# A nanobody against an archaeal DUF424 family protein

The target is a DUF424 family protein from a Candidatus Aenigmatarchaeota archaeon.

Target sequence: MPVVLDMPSNKFWSKVVKTKFDVLVAICDENIVGKEIEIERGFKVVASERFYKEKLINEEEAIELMKEATIGNLLGENIVKLAIEKNIISPEGVILIGEIPHAQFVKI

Starting nanobody (VHH, 120 residues): QVQLVESGGGLVQAGGSLRLSCAASGFTSKLDFMAWFRRAPGKEREFVAYIFNLNGLTEYTDSVKGRFTISRDHAKNTVSLQMNSLRPEDTAVYYCAKSRGLTPLVYGYWGQGTRVTVSA

Modelled complex:
Amino acid sequence: MPVVLDMPSNKFWSKVVKTKFDVLVAICDENIVGKEIEIERGFKVVASERFYKEKLINEEEAIELMKEATIGNLLGENIVKLAIEKNIISPEGVILIGEIPHAQFVKI
Amino acid sequence: QVQLVESGGGLVQAGGSLRLSCAASGFTSKLDFMAWFRRAPGKEREFVAYIFNLNGLTEYTDSVKGRFTISRDHAKNTVSLQMNSLRPEDTAVYYCAKSRGLTPLVYGYWGQGTRVTVSA
């Protein structure tokens, strides 16, 4: 009988913004929020806590949020990989901010 | 095509105030971030502030918190930066920027800049 090891699940910071017609979800890998990201030598940006850091969620919660949202803003290797695996975004829509993957989606 | 034109720069003594304005033409949307960046002599561009058009969410770099206020006039499609309690270290060329996509981290459209000089 195979032994299934418990594997650590990824955690994400998230923020949900609701308007009359839209639900925006901003999701960032836990280890990135608040960090400086060097885009080019001497030019750095910070993954905004105000934009991403409201609630810490697991992968299942992240999938549910992305499926329910009309607009998504995803920052980090893990959240972007998860969104590709669940067919929420396509790999062609991924850009790099420095070395960090970023993607967005808009549903009609 | 998106065009951004800054105005309102000038010379001011420390402790003074200036209001910068950025007129946007072309396509803009409620999903855009509008921002101010600045470049001091001999330094790289640095982030100053952004505003998210959808809900008015703002963020400021630490050195300007409490002194600068970013705002947007939807009817005129303009973004402003009210700069109070100016210091010599605020001396820079100030640039208006609009996001490329739904992120406050990446700006694909830039104005030509307006110079702000703060004398001691």
């Amino acid at each position: 009988m195979p032994v299934v090891l418990d594997m650590p699940s990824n955690k994400f910071w998230s923020k949900v913004v609701k308007t009359k017609f839209d639900v925006l979800v901003a999701i960032c890998d836990e280890n990135i929020v608040g960090k400086e990201i060097e885009i080019e030598r001497g030019f750095k940006v910070v993954a905004s806590e105000r934009f991403y850091k409201e609630k810490l969620i697991n992968e299942e919660e992240a999938i549910e949020l992305m499926k329910e949202a009309t607009i998504g803003n995803l920052l980090g290797e893990n959240i972007v990989k998860l969104a590709i695996e669940k067919n929420i975004i396509s790999p062609e829509g991924v850009i790099l901010i420095g070395e960090i993957p970023h993607a967005q989606f808009v549903k009609i | 095509q998106v065009q951004l034109v800054e105005s309102g720069g000038g010379l001011v003594q420390a402790g003074g105030s200036l209001r910068l304005s950025c007129a946007a033409s072309g396509f803009t949307s409620k999903l855009d971030f509008m921002a101010w960046f600045r470049r001091a002599p001999g330094k790289e561009r640095e982030f100053v502030a952004y505003i998210f058009n959808l809900n008015g969410l703002t963020e400021y770099t630490d050195s300007v918190k409490g002194r600068f206020t970013i705002s947007r006039d939807h009817a005129k499609n303009t973004v402003s930066l009210q700069m109070n309690s100016l210091r010599p270290e605020d001396t820079a060329v100030y640039y208006c920027a609009k996001s490329r996509g739904l992120t406050p981290l990446v700006y694909g459209y830039w104005g030509q800049g307006t110079r702000v000089t703060v004398s001691a």

The site combines strand residues of the target, including Val17, Leu24, Ile71, Asn73 and Gln104, with loop residue Ser48 and the helix that follows it, which carries Arg50 and Phe51. The binder's CDR1 reaches target Asp22, Ile71 and Phe51, while CDR2 spans from Thr19 to the helix. CDR3 lies mainly against the strands, and the framework meets target Gly42 and Phe43. Residues are numbered sequentially along each chain, without an antibody numbering scheme.

All structures and binding effects here are computed, so experiments might show something different. Each variant makes one replacement in the parent, meaning the best design so far, and is compared with it.

## CDR1 and CDR3 at target Asp22 and Ile71

The first variant changes binder Lys30 to Arg in CDR1, where the lysine forms a salt bridge with target Asp22. Predicted affinity stays about the same, and the starting design remains the parent. Arginine makes the same bridge, so in this setting either positive side chain seems to serve.

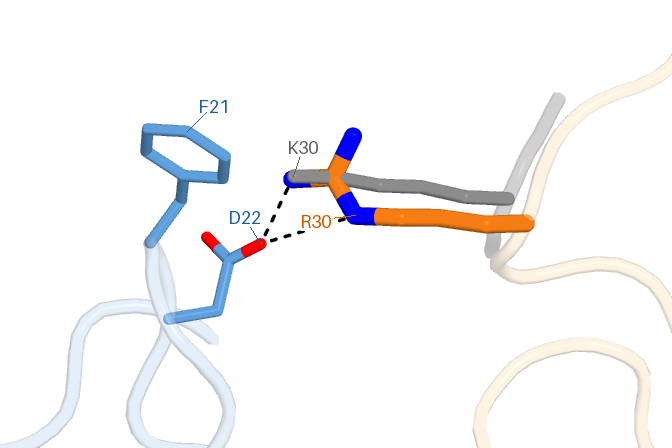
Lys30 to Arg beside target Phe21 and Asp22, with the old side chain in gray, the new one in orange and target residues in blue. Only one of the repeated predictions is pictured each time, with dashes for its possible hydrogen bonds; only those that persist from model to model count as bonds in the text.

In CDR3, the replacement is Leu102 to Ile. The leucine rests against target Ile71 and Gln104, with backbone hydrogen bonds to Asn73 and Gln104. This variant comes out far ahead in the prediction and becomes the parent.

Isoleucine keeps the backbone bonds and the packing on Gln104, though not on Ile71. Nearby, binder Leu105 gains contact with target Ala47, and binder Thr103 leaves target His102. Isoleucine branches at its beta carbon, next to the main chain, which favors an extended backbone and may steady the hydrogen-bonded stretch.

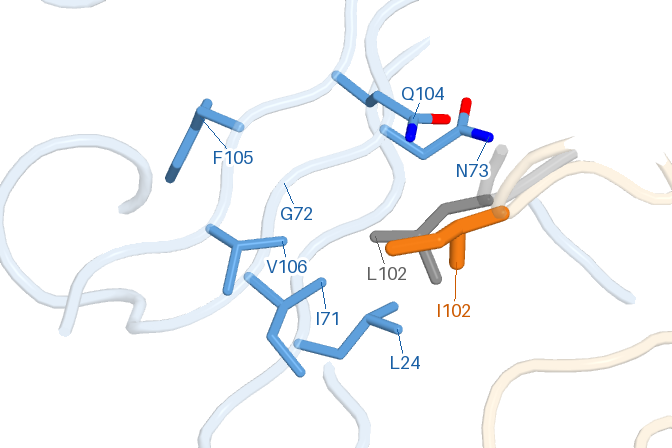
Leu102 to Ile among target Leu24, Ile71, Asn73, Gln104 and Val106.

## Aromatic residues facing target Ser48 and Phe51

Binder Phe33 to Ile alters a CDR1 residue that leans on target Phe51. The modelled interaction gets much weaker, so Phe33 stays. Isoleucine still touches Phe51, but a small branched group probably cannot reproduce the broad contact between aromatic rings.

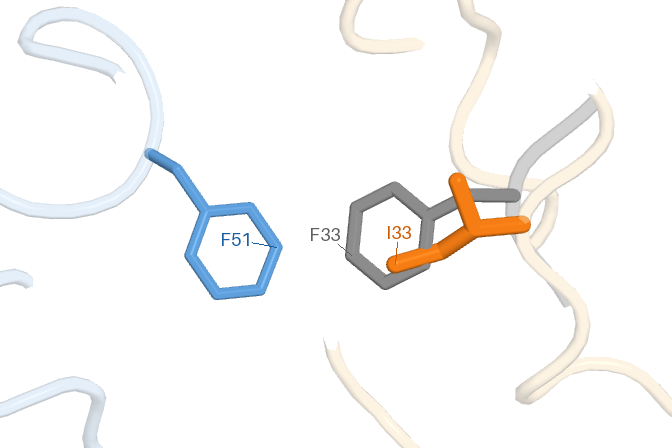
Phe33 to Ile next to target Phe51.

The CDR2 replacement Tyr50 to Ser concerns a side chain that both hydrogen-bonds to target Ser48 and lies against it. Predicted affinity falls sharply, and the parent keeps its tyrosine. Serine has no lasting contact with the target, and packing is also lost between binder Glu59 and target Ser48 and between binder Leu105 and target Ala47. A hydroxyl apparently does little here without the ring that carries it to the target.

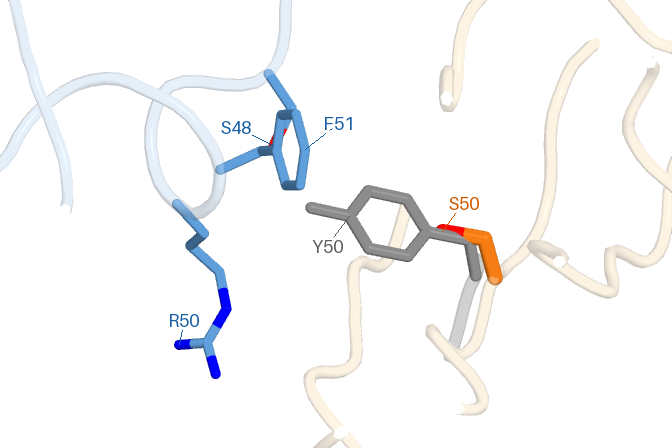
Tyr50 to Ser with target Ser48, Arg50 and Phe51.

## CDR3 beside target Gln104

Ile102 to Gly removes the binder side chain that touches target Gln104, at the position whose backbone bonds to Asn73 and Gln104. The variant is inferior by the score and is set aside. Glycine holds only the bond to Asn73. Binder Thr103 picks up target Ile97 and His102, while framework Arg45 loses target Phe43. Lost packing and a more flexible backbone are the likely costs.

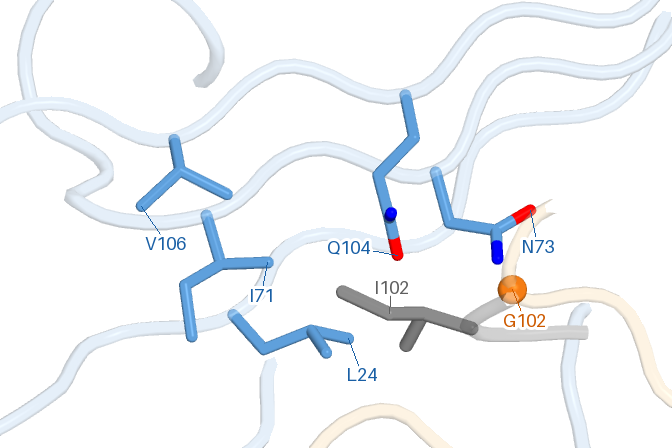
Ile102 to Gly among target Leu24, Ile71, Asn73, Gln104 and Val106.

One position earlier, Gly101 to Tyr puts a ring where the binder only grazes target Gln104. The prediction is essentially level, and Gly101 is retained. Tyrosine lies against target Ile95 and Gln104, and binder Thr103 and Val106 reach target His102 and Ile39, respectively. However, target Ser48 loses its hydrogen bond with binder Tyr50 and its packing with binder Glu59. The gains and losses may cancel.

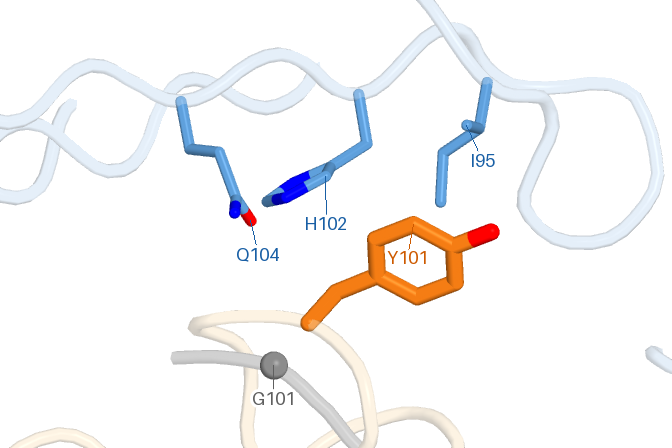
Gly101 to Tyr near target Ile95, His102 and Gln104.

## Charged side chains and the CDR3 backbone contact

Binder Lys30 to Arg is now made in the parent that carries Ile102, with the lysine still paired to target Asp22. Predicted affinity rises, and Arg30 is carried forward. The salt bridge persists, and binder Ile102 now touches target Ile71. Since the same replacement is neutral in the starting design, its benefit seems to depend on the residue at 102, perhaps through a small shift in how the loops sit.

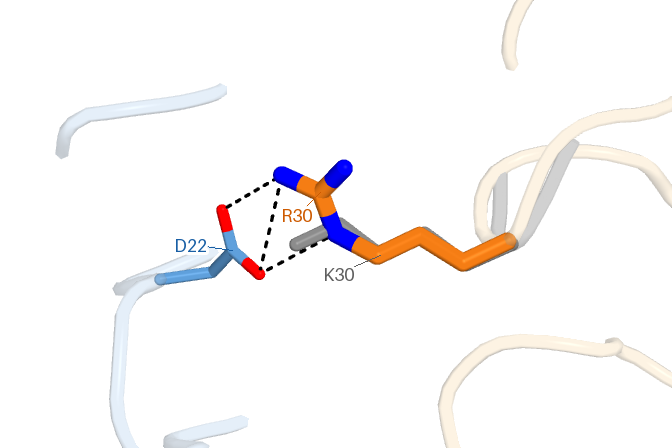
Lys30 to Arg opposite target Asp22.

Glu59 to Tyr changes a CDR2 residue at the start of the target helix. The glutamate hydrogen-bonds to target Ser48 and to the backbone of Glu49 and Arg50, and it packs against Ser48 and Arg50. The variant comes out far behind in the prediction and is dropped. Tyrosine preserves the packing but none of these hydrogen bonds. The first turn of a helix exposes backbone NH groups, which probably suit a carboxylate much better than a phenol.

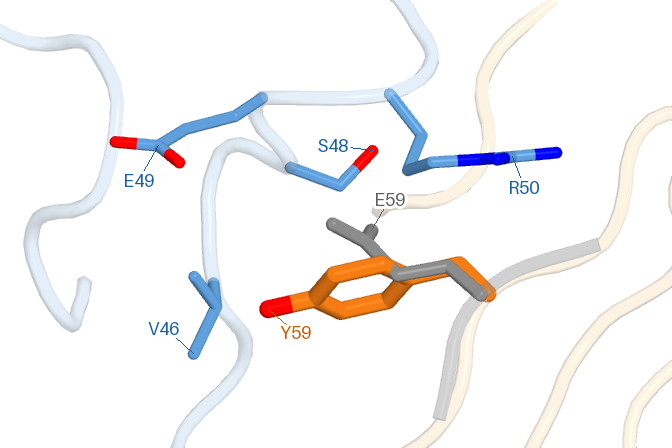
Glu59 to Tyr with target Val46, Ser48, Glu49 and Arg50.

With Ile102 to Met, a longer, unbranched chain replaces the binder residue that touches target Ile71 and Gln104 and bonds through its backbone to Asn73 and Gln104. The modelled interaction weakens greatly, so Ile102 remains.

Methionine makes the same local contacts, which therefore do not explain the result. Farther away, binder Glu59 loses its bonds to the helix backbone, and binder Trp110 parts from target Phe43. The longer chain may shift the seating of the whole nanobody.

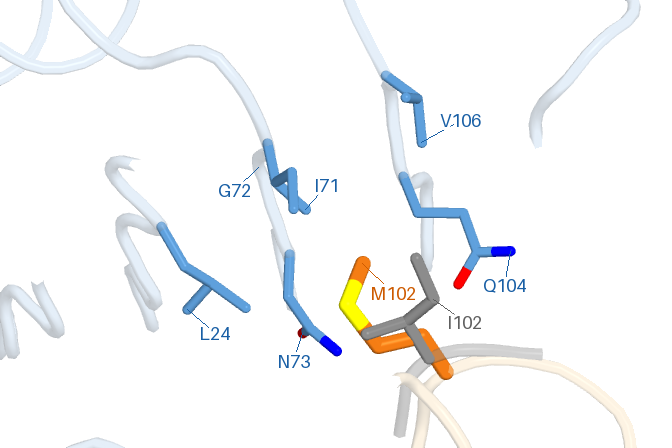
Ile102 to Met among target Leu24, Ile71, Asn73, Gln104 and Val106.

Binder Glu59 to Gln substitutes an amide for the carboxylate that bonds to target Ser48 and the backbone of Glu49 and Arg50. By the score this variant is far inferior, and Glu59 is kept. Glutamine retains the Ser48 bond and the packing on Ser48 and Arg50, but the backbone bonds disappear. The two side chains are nearly the same size, which points to the charge and its hydrogen bonding as the important features.

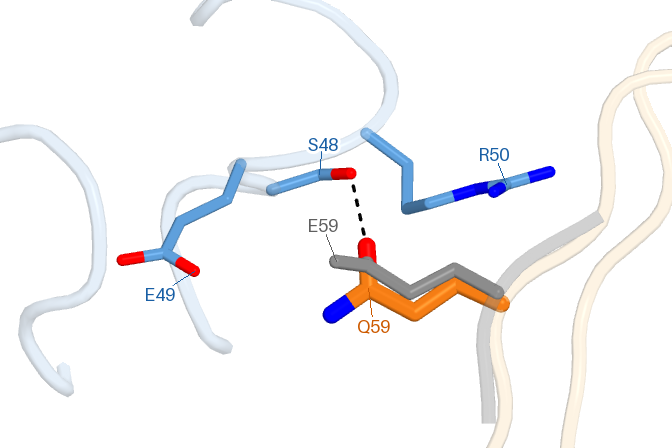
Glu59 to Gln beside target Ser48, Glu49 and Arg50.

Arg30 to Thr places a short, neutral residue at the binder's salt bridge with target Asp22. Predicted affinity falls steeply, leaving the parent unchanged. Threonine makes no stable contact with the target. Binder Tyr50 also stops packing against target Ser48, and binder Glu59 loses its bond to the backbone of target Arg50. The bridge may help to position the binder beyond CDR1.

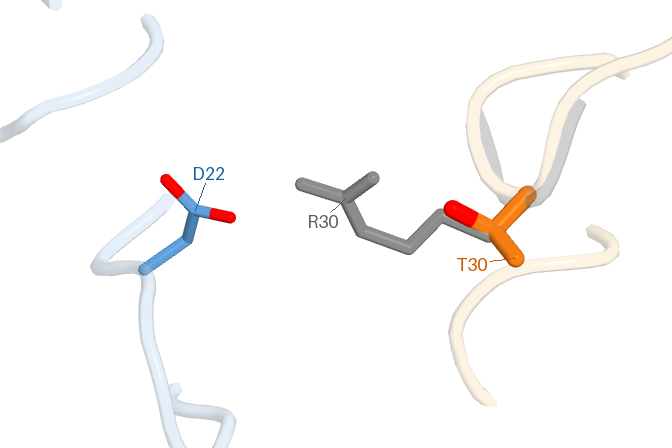
Arg30 to Thr opposite target Asp22.

## Around the target loops at Ser48 and Thr19

In CDR3, Pro104 to Trp replaces a compact residue that sits against target Phe51. The modelled interaction becomes much weaker, and the replacement is not kept. Tryptophan spreads across target Val45, Val46, Ala47, Ser48, Phe51 and Tyr52. Meanwhile, binder Tyr50 loses its packing on Ser48, and binder Glu59 loses its bonds to the helix backbone. The large ring probably wins its own contacts by displacing more valuable ones.

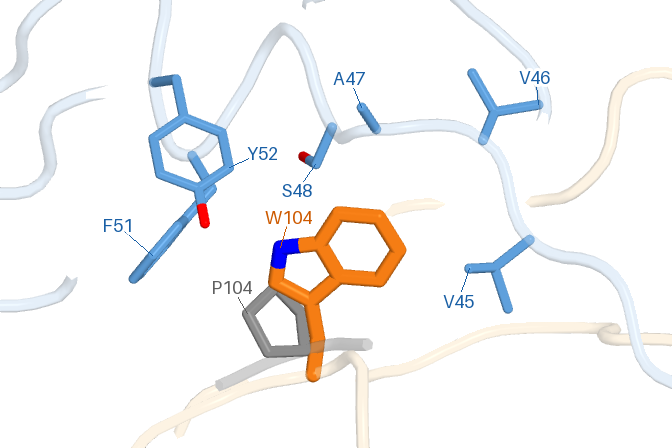
Pro104 to Trp with target Val45 through Ser48, Phe51 and Tyr52.

Leu54 to Ile moves the branch point of a CDR2 side chain in contact with target Thr19. This variant lands far behind the parent in the prediction, so Leu54 stays. Isoleucine still meets Thr19, but binder Glu59 no longer bonds to the backbone of target Glu49 and Arg50. The local contact offers no explanation, although the different shape may disturb CDR2 as a whole.

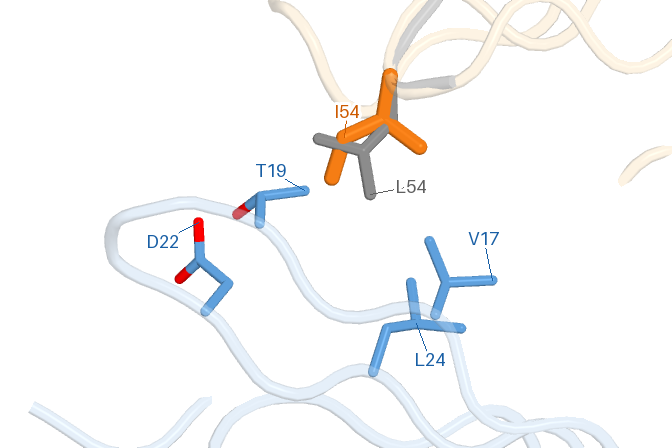
Leu54 to Ile near target Val17, Thr19, Asp22 and Leu24.

Binder Pro104 to Glu puts a flexible acidic chain in place of the ring touching target Phe51. The variant is superior by the score and becomes the parent, carrying Arg30 and Ile102 with it.

Glutamate gives up Phe51 to lie against target Ser48 and hydrogen-bond to its backbone. Binder Glu59 loses its packing on Ser48 and its bond to the backbone of target Glu49. The new polar contact, which proline's side chain cannot make, plausibly outweighs these losses.

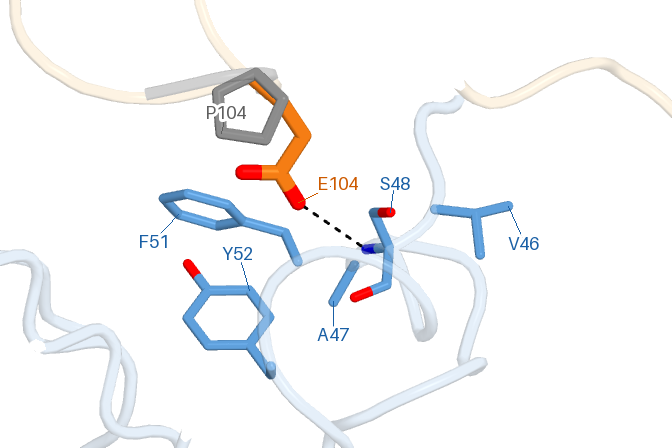
Pro104 to Glu with target Val46, Ala47, Ser48, Phe51 and Tyr52.

Leu54 to Trp enlarges the CDR2 residue that, in this parent, touches target Thr19 and Leu24. There is a large fall in predicted affinity, and leucine is retained. Tryptophan keeps those partners and adds target Val17 and Ile71. Binder Asn55 loses Val17, while framework Arg45 gains a salt bridge with target Glu40. The added contacts do not account for the outcome, and the ring may simply be too bulky to fit comfortably.

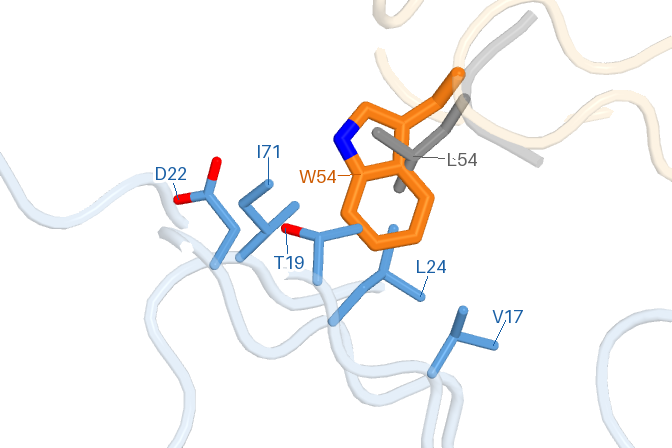
Leu54 to Trp among target Val17, Thr19, Asp22, Leu24 and Ile71.

## CDR3 against the target strands

Gly101 to Leu adds an aliphatic side chain where the binder scarcely meets target Gln104. The modelled interaction gets weaker, so the parent keeps glycine. Leucine reaches Gln104, but the neighboring binder Ile102 comes away from target Ile71. As with tyrosine, a side chain here seems to gain contact at the expense of another part of the interface.

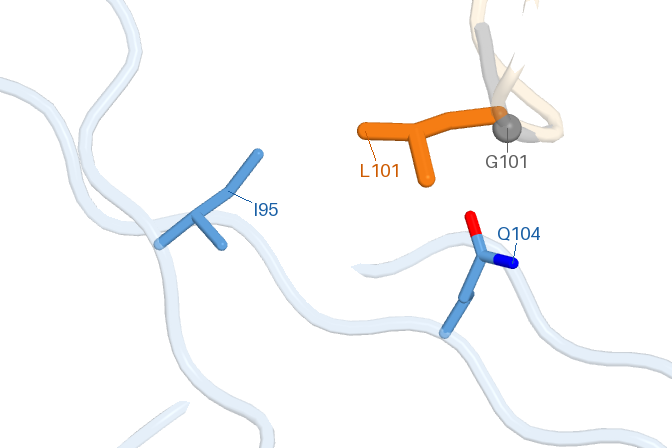
Gly101 to Leu beside target Ile95 and Gln104.

Binder Ile102 to Val trims a carbon from the residue packed against target Ile71 and Gln104. Predicted affinity hardly moves, and Ile102 stays. Valine keeps Ile71 and the backbone bonds to target Asn73 and Gln104, but loses the packing on Gln104. Binder Glu104 gains contact with target Tyr52. Valine shares isoleucine's beta branch, unlike leucine, methionine and glycine, which supports the idea that this shape is what matters.

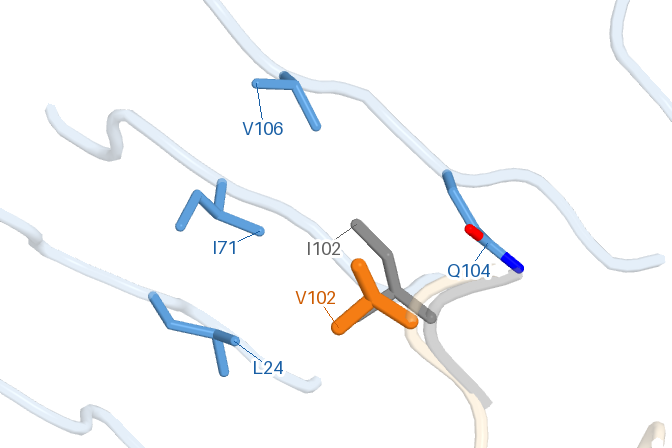
Ile102 to Val among target Leu24, Ile71, Gln104 and Val106.

## CDR1 at target Asp22 and Phe51

Arg30 to Ile exchanges the binder's charged partner for target Asp22 for a hydrophobic residue. The variant is far inferior by the score, and Arg30 is retained. Isoleucine finds no consistent partner on the target. Binder Glu59 also loses its hydrogen bond to target Ser48, and binder Ile102 loses target Ile71. Together with the threonine variant, this suggests a need for a long, positive side chain.

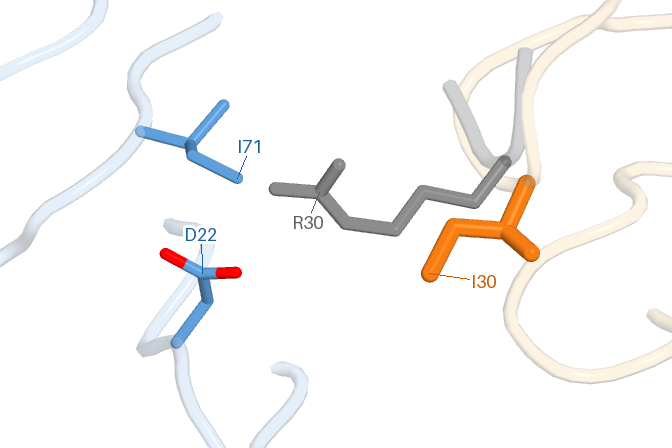
Arg30 to Ile near target Asp22 and Ile71.

Binder Phe33 to Ile is repeated in the current parent, where the ring still rests on target Phe51. It again comes out far behind in the prediction and is not carried forward. Isoleucine touches Phe51, and binder Glu104 now does too, yet these contacts apparently cannot stand in for the aromatic ring.

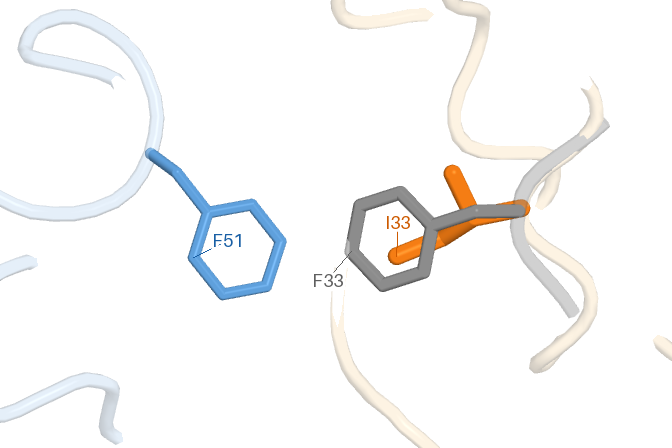
Phe33 to Ile beside target Phe51.

## The whole interface

The best design overall combines Lys30 to Arg, Leu102 to Ile and Pro104 to Glu. It is far ahead of the starting nanobody in the prediction, and its interface is modelled with confidence.

Final sequence: QVQLVESGGGLVQAGGSLRLSCAASGFTSRLDFMAWFRRAPGKEREFVAYIFNLNGLTEYTDSVKGRFTISRDHAKNTVSLQMNSLRPEDTAVYYCAKSRGITELVYGYWGQGTRVTVSA

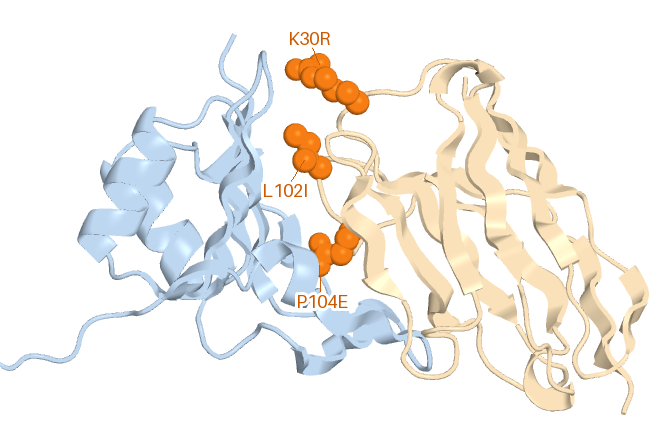
The final complex, with the target in pale blue, the binder in pale orange and the side chains that differ from the start as orange spheres.

Along the target strands, the predictions favor a beta-branched hydrophobic residue, Ile or Val, at binder position 102, with backbone bonds to target Asn73 and Gln104. Glycine is sufficient at 101. Opposite target Asp22, they favor a long, positive side chain at binder position 30, with Arg ahead of Lys once Ile102 is present.

Around target Ser48 and the helix, the preferred binder residues are Glu59 and Glu104 as hydrogen-bond acceptors and Tyr50 for its far-reaching hydroxyl. Aromatic Phe33 suits target Phe51, and Leu54 suits target Thr19 and Leu24. Binder Leu31, Phe37, Phe52, Leu57, Leu105 and Val106 supply further hydrophobic packing, though no variant tests them.

The predictions argue against removing the charge at binder position 30 or 59, or the ring at 33 or 50. They also disfavor Leu, Met or Gly at 102, Leu at 101, Ile at 54, and Trp at 54 or 104. On this target, a side chain that touches more surface is often no better in predicted affinity than one whose shape and charge fit its place.